# Editing a nanobody against a Bradyrhizobium DUF6894 protein

Our target was a DUF6894 domain-containing protein from Bradyrhizobium.

Target sequence: MGRYYFHIRLREQLITDLEGSDFCDLAAARLEALAAARHILADAIRSGNENIPDAFVLADSEGRELESVPLASVLPDRLKH

Starting nanobody, numbered sequentially along the chain: QVQLVESGGGLVQPGGSLRLSCAASGFDFLYYIPYWVRQAPGKGPEWLSHMPGGRNLIKYTDSVKGRFTISRDNAKNTLYLQMNSLKPDDTAVYYCVARPMNQPELQYWGQGTQVTVSS

Predicted structure:
Amino acid sequence: MGRYYFHIRLREQLITDLEGSDFCDLAAARLEALAAARHILADAIRSGNENIPDAFVLADSEGRELESVPLASVLPDRLKH
Amino acid sequence: QVQLVESGGGLVQPGGSLRLSCAASGFDFLYYIPYWVRQAPGKGPEWLSHMPGGRNLIKYTDSVKGRFTISRDNAKNTLYLQMNSLKPDDTAVYYCVARPMNQPELQYWGQGTQVTVSS
Repeated sequence: MGRYYFHIRLREQLITDLEGSDFCDLAAARLEALAAARHILADAIRSGNENIPDAFVLADSEGRELESVPLASVLPDRLKH
Repeated sequence: QVQLVESGGGLVQPGGSLRLSCAASGFDFLYYIPYWVRQAPGKGPEWLSHMPGGRNLIKYTDSVKGRFTISRDNAKNTLYLQMNSLKPDDTAVYYCVARPMNQPELQYWGQGTQVTVSS
């Protein structure tokens, strides 16, 4: 039970999430980030848009960065690289 | 130049449906928090729903929960509001509003689209 923040890494920039969302634990927040990553990549593929974020950076209410979730991590292993 | 342009409003009978669109330019919806807000005659603004930036976790006010659905298409930089089971009380001007994820004090408003629910 905690509030998690889903910052977006875009090249050199970190676009901060100042709202956050409540989740039971980090694992639940990670599932949300993975779902969002899949959605973003699907849209990018349909549109041919190459300008997409690099990762979600999950943080807690104290500002600690807990985990980085690269958008590429949702691709099948054979398509990475 | 941030711009939001709503469309899809009109006259509809009770029980009917409408789909509103909000086309955005000058910014990427992925990094903004989109909202739908409505204002009925003689009433204050009612903030209906929003989605967190970059994510699909959605919140609705009780008056529209189960009847309205917010969604976005990031490729088209467009926000949608599907309105079902419309009632006369839904008559209002509907606004698209966006706030940057990292500057919550800023709000960008569209011009609004009229929805009228009447026999």

Every structure and binding effect here was a prediction model's presumably reasonable guess, and none was measured.

## 1. p.Arg55Tyr

We began in the nanobody's CDR2, where p.Arg55Tyr was predicted to impair binding. In the parent, meaning the best design so far, arginine lay against target Phe6, Glu32 and Phe56, formed a salt bridge with Asp17 and hydrogen-bonded to Ser21. With tyrosine, the nanobody could not be placed reliably, perhaps because a neutral ring could not replace those polar links.

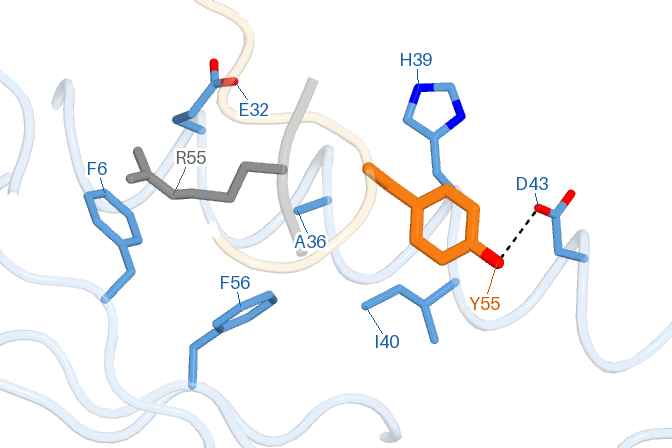
Here is p.Arg55Tyr, old side chain gray and new one orange, with target residues including Phe6, Glu32 and Phe56 in blue. Here and below, any dashes link polar atoms that lie close in one sampled model; a bond that most other predictions lack is treated as absent in the text.

## 2. p.Pro34Leu

In CDR1, p.Pro34Leu was predicted to improve binding, and this mutant became the parent. Neither residue touched the target consistently. Nearby, binder Leu30 gained target Ile8, while binder Tyr31 lost target Leu10 and Pro53. Those shifts did not explain the gain, which may have been an indirect effect on loop shape.

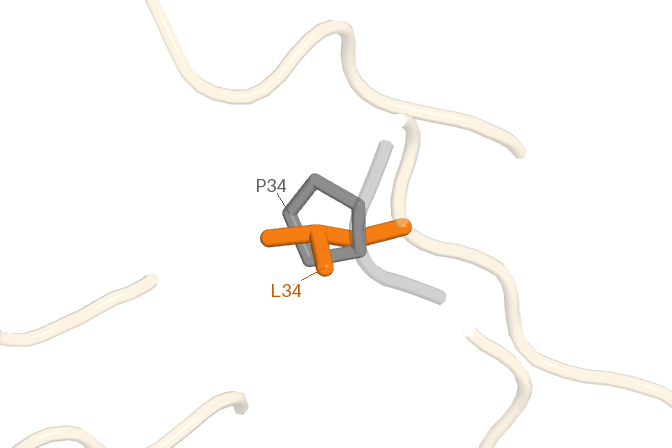
The p.Pro34Leu site, with no target residue near enough to draw.

## 3. p.Asn102Asp

The CDR3 edit p.Asn102Asp was predicted to be neutral and was not kept. Aspartate, similar in shape to asparagine, still rested on target Ile15 and Thr16. A hydrogen bond between its backbone and that of Thr16 disappeared at no evident cost.

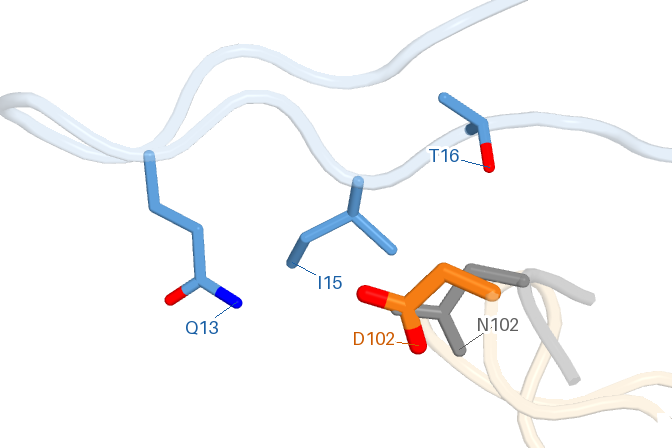
The p.Asn102Asp edit beside target Gln13, Ile15 and Thr16.

## 4. p.Tyr31Lys

With p.Tyr31Lys in CDR1, predicted affinity decreased sharply. Tyrosine had covered target Ile8 and Ile15, and the mutant found no convincing binding position. A charged side chain probably suited that hydrophobic patch poorly.

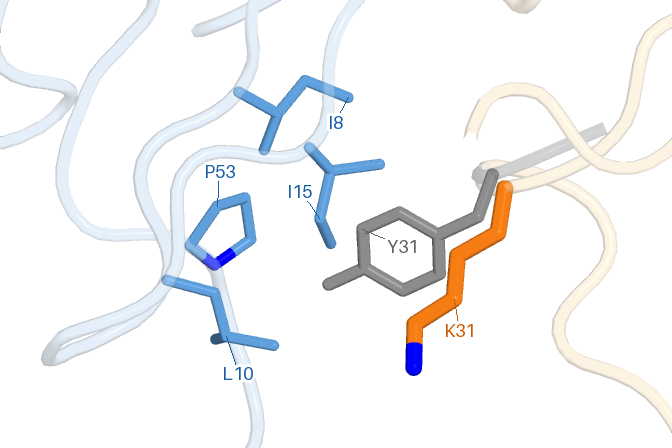
The p.Tyr31Lys mutant laid onto the parent's pose, near target Ile8, Leu10, Ile15 and Pro53.

## 5. p.Leu57Ile

In CDR2, p.Leu57Ile left predicted affinity essentially unchanged, so the parent stayed. Isoleucine kept leucine's contact with target Phe23 and also reached Glu32, though a hydrocarbon presumably had little to offer that acid.

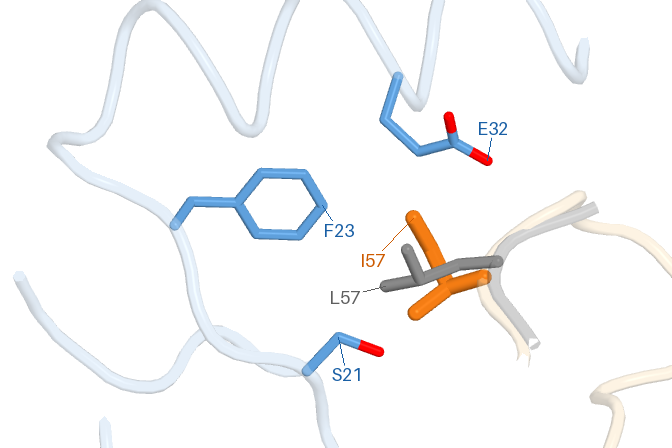
A view of p.Leu57Ile with target Ser21, Phe23 and Glu32.

## 6. p.Gly54Ala

The CDR2 edit p.Gly54Ala was expected to enhance affinity and was carried forward. Glycine had only grazed target Ala36 and Ile40, whereas alanine settled against Phe56. A methyl group on that ring apparently outweighed two losses: binder Leu30's contact with target Ile8, and the hydrogen bond from framework Asn74 to target Asp43.

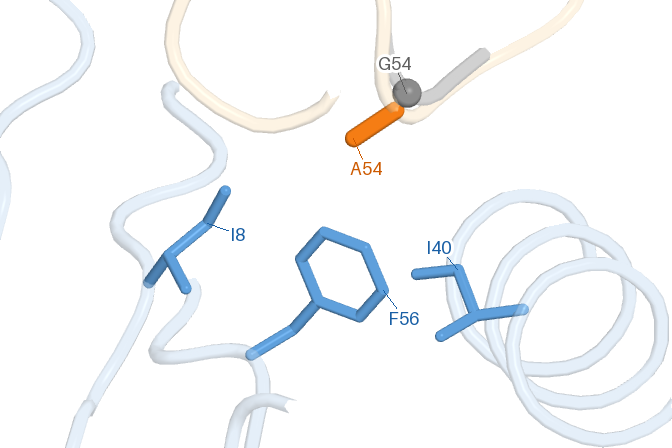
The p.Gly54Ala edit among target Ile8, Ile40 and Phe56.

## 7. p.Asn102Leu

Back in CDR3, p.Asn102Leu made the nanobody much less likely to bind, by the model. Asparagine had leaned on target Ile15, but leucine gave no dependable complex. Despite its greasy neighbour, this position seemed to prefer a compact polar residue.

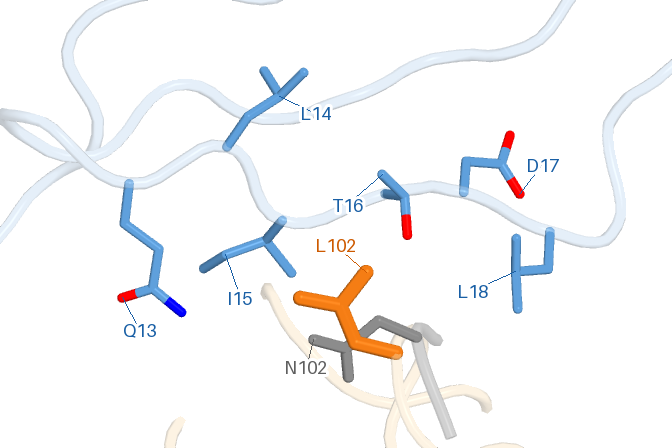
The p.Asn102Leu mutant laid onto the parent's pose, along target Gln13 through Leu18.

## 8. p.Leu30Ala

In CDR1, p.Leu30Ala was predicted to be strongly deleterious. Leucine had spanned target Ile40 and Pro53, while alanine merely brushed Ile8. A methyl group was probably too short to cover that nonpolar surface.

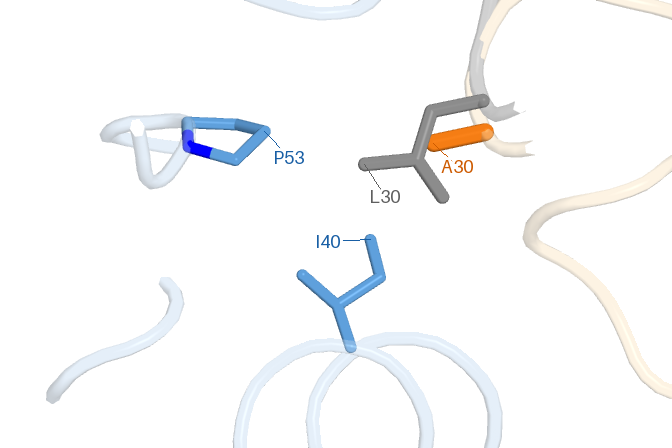
The p.Leu30Ala edit facing target Ile40 and Pro53.

## 9. p.Leu30Val

At the same position, p.Leu30Val was predicted to be neutral, and leucine stayed. Valine held on to target Ile40 but not Pro53, and binder Asn74 regained its hydrogen bond to target Asp43. A medium-sized hydrophobe that reached Ile40 appeared to be enough.

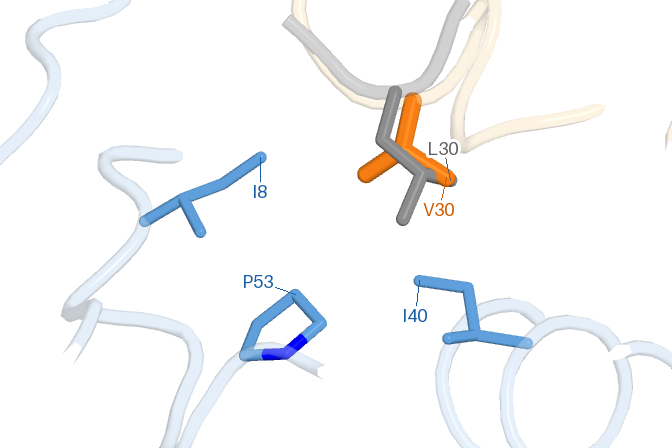
A view of p.Leu30Val with target Ile8, Ile40 and Pro53.

## 10. p.Leu57Lys

With p.Leu57Lys in CDR2, predicted affinity increased, giving us a new parent. Leucine had by now been resting on target Ser21. Lysine lay along both Ser21 and Phe23, and its backbone hydrogen-bonded to target Glu32, which also gained a salt bridge with binder Arg55. Lysine formed no salt bridge itself, so the benefit may have come from a better-seated loop.

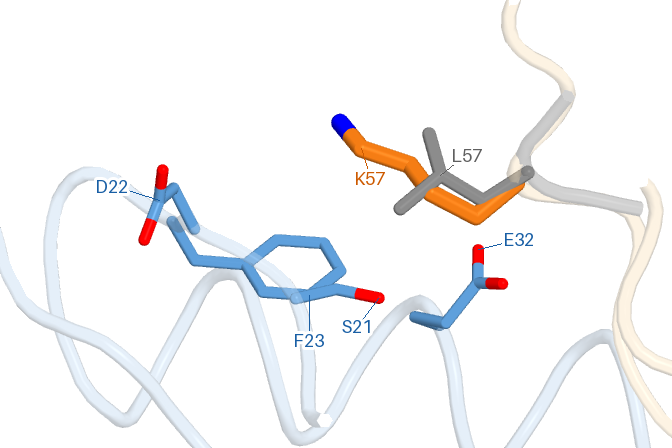
The p.Leu57Lys edit beside target Ser21, Asp22, Phe23 and Glu32.

## 11. p.Ala54Thr

In the same loop, p.Ala54Thr was expected to reduce affinity greatly. Threonine kept target Phe56 and added Ile8, but binder Arg55 lost its packing and salt bridge with target Glu32, pairing with Glu19 instead. The larger, branched residue may have pushed its neighbour out of place.

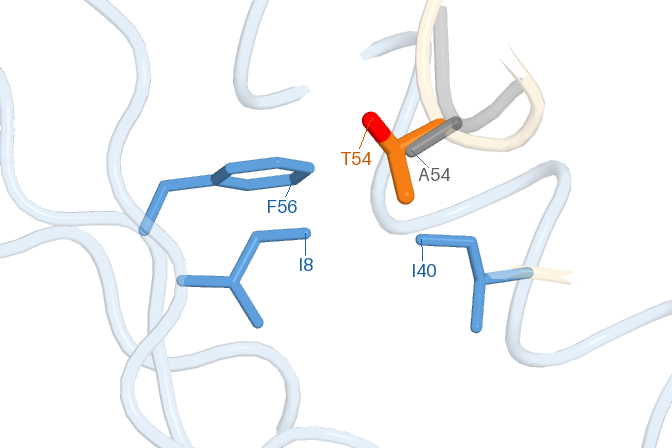
The p.Ala54Thr edit among target Ile8, Ile40 and Phe56.

## 12. p.Arg55Gln

Next door, p.Arg55Gln was predicted to be deleterious. Of arginine's partners, glutamine retained only target Phe6, giving up Phe56, Ser21 and the salt bridges to Asp17 and Glu32. A new backbone hydrogen bond from binder Asn56 to target Glu32 apparently could not replace the missing charge and reach.

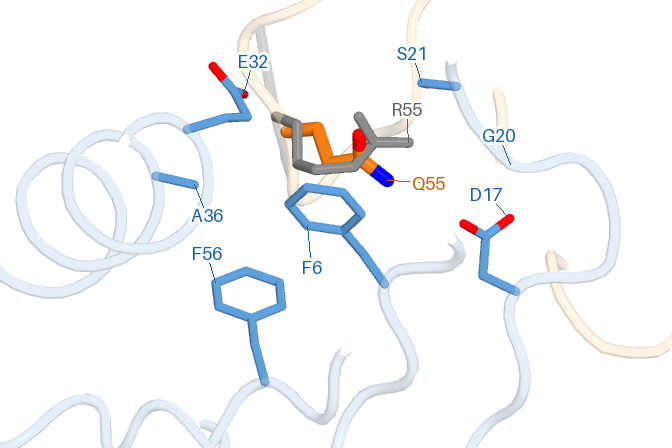
A view of p.Arg55Gln with target residues including Phe6, Asp17, Ser21 and Glu32.

## 13. p.Tyr31Ala

The CDR1 edit p.Tyr31Ala was predicted to impair binding severely. In this parent, tyrosine covered target Ile8, Ile15 and Pro53; alanine reached only Ile15. Binder Arg55 also lost its salt bridge to target Glu32. New contacts from binder Asn56, Lys57 and Met101 seemed a poor exchange for the ring's broad packing.

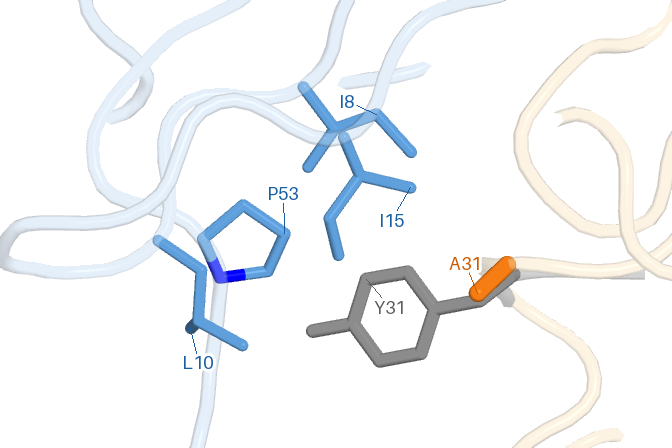
The p.Tyr31Ala edit facing target Ile8, Leu10, Ile15 and Pro53.

## 14. p.Ile33Lys

With p.Ile33Lys, also in CDR1, predicted affinity decreased steeply. Lysine kept isoleucine's packing against target Glu19 and added salt bridges to Asp17 and Glu19. However, binder Arg55 lost its bridges to target Asp17 and Glu32, and binder Asn102 left target Thr16. The new charge may have competed with arginine for the same acidic patch.

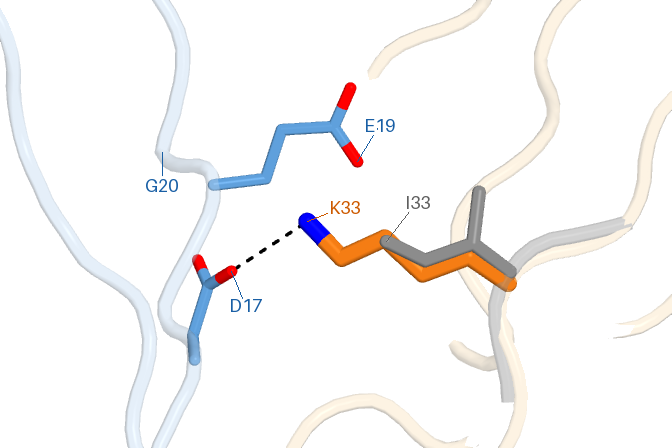
The p.Ile33Lys edit beside target Asp17, Glu19 and Gly20.

## 15. p.Lys59Gly

In CDR2, p.Lys59Gly made the nanobody less likely to bind, by the model. Lysine had sat near the like charge of target Arg3, and glycine made no stable contact. Binder Asn56 gained a backbone hydrogen bond to target Glu32, but binder His50 lost its hydrogen bond and packing with target Glu19. Glycine's flexibility perhaps cost more than removing the repulsion saved.

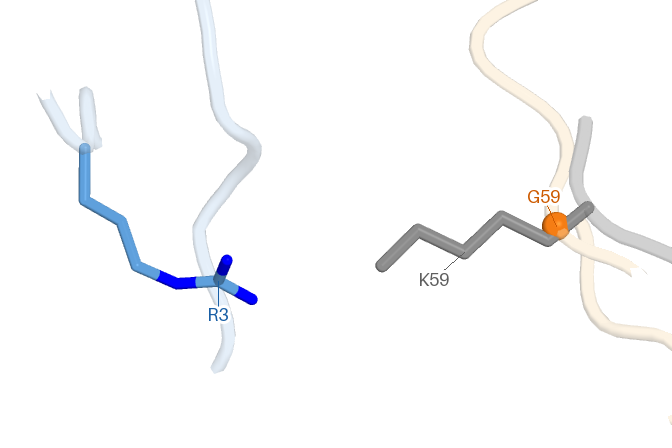
The p.Lys59Gly edit opposite target Arg3.

## 16. p.Tyr31Asp

Back in CDR1, p.Tyr31Asp was expected to reduce affinity drastically. Where tyrosine had lain across target Ile8, Ile15 and Pro53, aspartate yielded no trustworthy arrangement. Together with lysine and alanine, it suggested that this patch needed a large, uncharged partner.

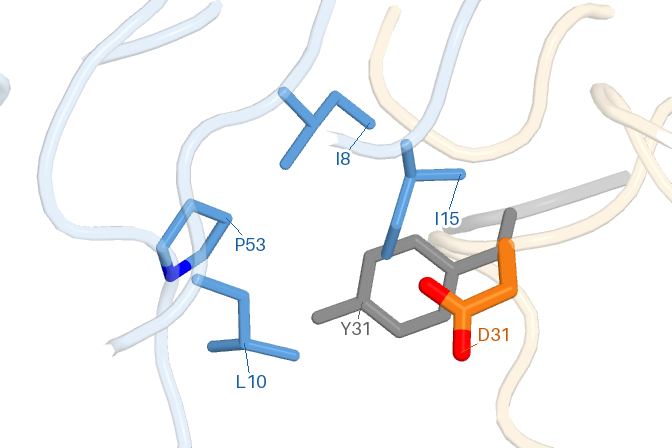
A view of p.Tyr31Asp with target Ile8, Leu10, Ile15 and Pro53.

## 17. p.Arg55Ala

The CDR2 edit p.Arg55Ala was predicted to be highly deleterious. Alanine only skimmed target Glu32 and Ala36, although binder Asn56 again gained its backbone bond to Glu32. Losing arginine's polar links and its packing on target Phe6 and Phe56 together probably explained the size of the drop.

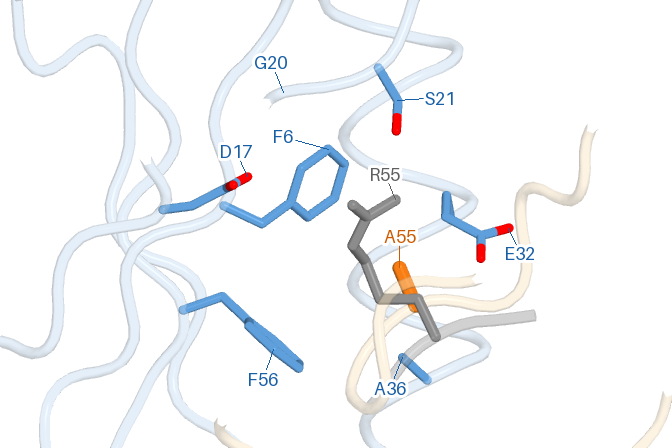
The p.Arg55Ala edit with target residues including Phe6, Glu32, Ala36 and Phe56.

## 18. p.Arg55Phe

At that position again, p.Arg55Phe was predicted to impair binding. Phenylalanine preserved packing with target Phe6, Glu32 and Phe56 and added Ala36, and binder Asn56 made the same backbone bond. But the ring offered no salt bridges and no hydrogen bond to target Ser21. Bulk seemed to do only part of arginine's job.

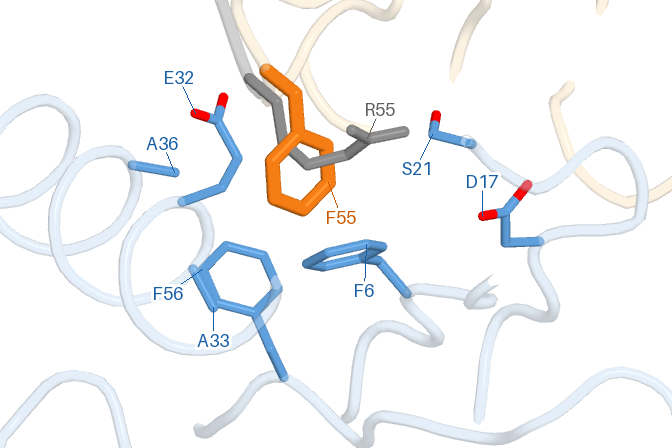
A view of p.Arg55Phe with target residues including Phe6, Glu32, Ala36 and Phe56.

## 19. p.Pro104Glu

In CDR3, p.Pro104Glu had no clear effect on predicted affinity and was not kept. Proline had rested on target Leu18, which glutamate scarcely reached, suggesting that this contact contributed little.

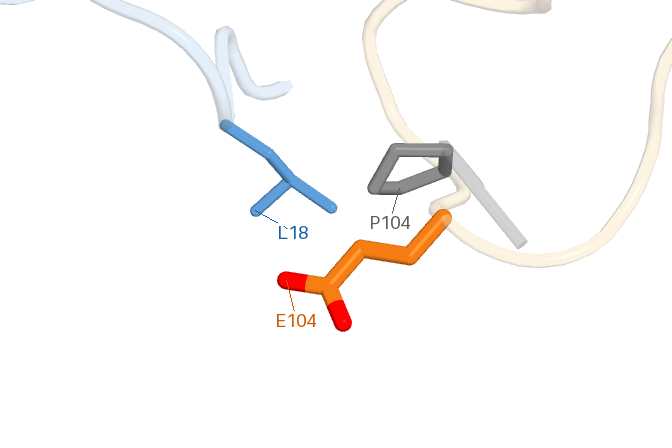
The p.Pro104Glu edit beside target Leu18.

## The final design and what the predictions favored

The best design was mutant 10, carrying p.Pro34Leu, p.Gly54Ala and p.Leu57Lys. It was predicted to bind far better than the starting nanobody, with moderate confidence in the modelled interface.

Final sequence: QVQLVESGGGLVQPGGSLRLSCAASGFDFLYYILYWVRQAPGKGPEWLSHMPGARNKIKYTDSVKGRFTISRDNAKNTLYLQMNSLKPDDTAVYYCVARPMNQPELQYWGQGTQVTVSS

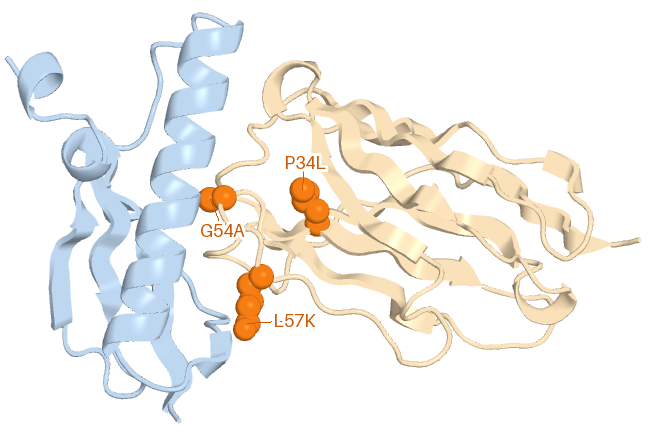
The whole final complex, target pale blue and binder pale orange, with side chains that differ from the start as orange spheres.

So what did this target want? The predictions favored hydrophobic cover from CDR1: tyrosine at binder position 31, over target Ile8, Ile15 and Pro53, and leucine or valine at 30, against target Ile40. Leucine was preferred to proline at 34, probably for indirect reasons.

In CDR2, they favored arginine at 55, which combined packing on target Phe6 and Phe56 with salt bridges to Asp17 and Glu32. Around it, alanine outperformed glycine and threonine at 54, and lysine outperformed leucine at 57. In CDR3, asparagine or aspartate served at 102, and 104 tolerated glutamate.

The predictions argued against charge at binder position 31, alanine at 30, 31 or 55, leucine at 102 and glycine at 59. They also disfavored lysine at 33 and threonine at 54, each of which gained contacts of its own while binder Arg55 lost established ones.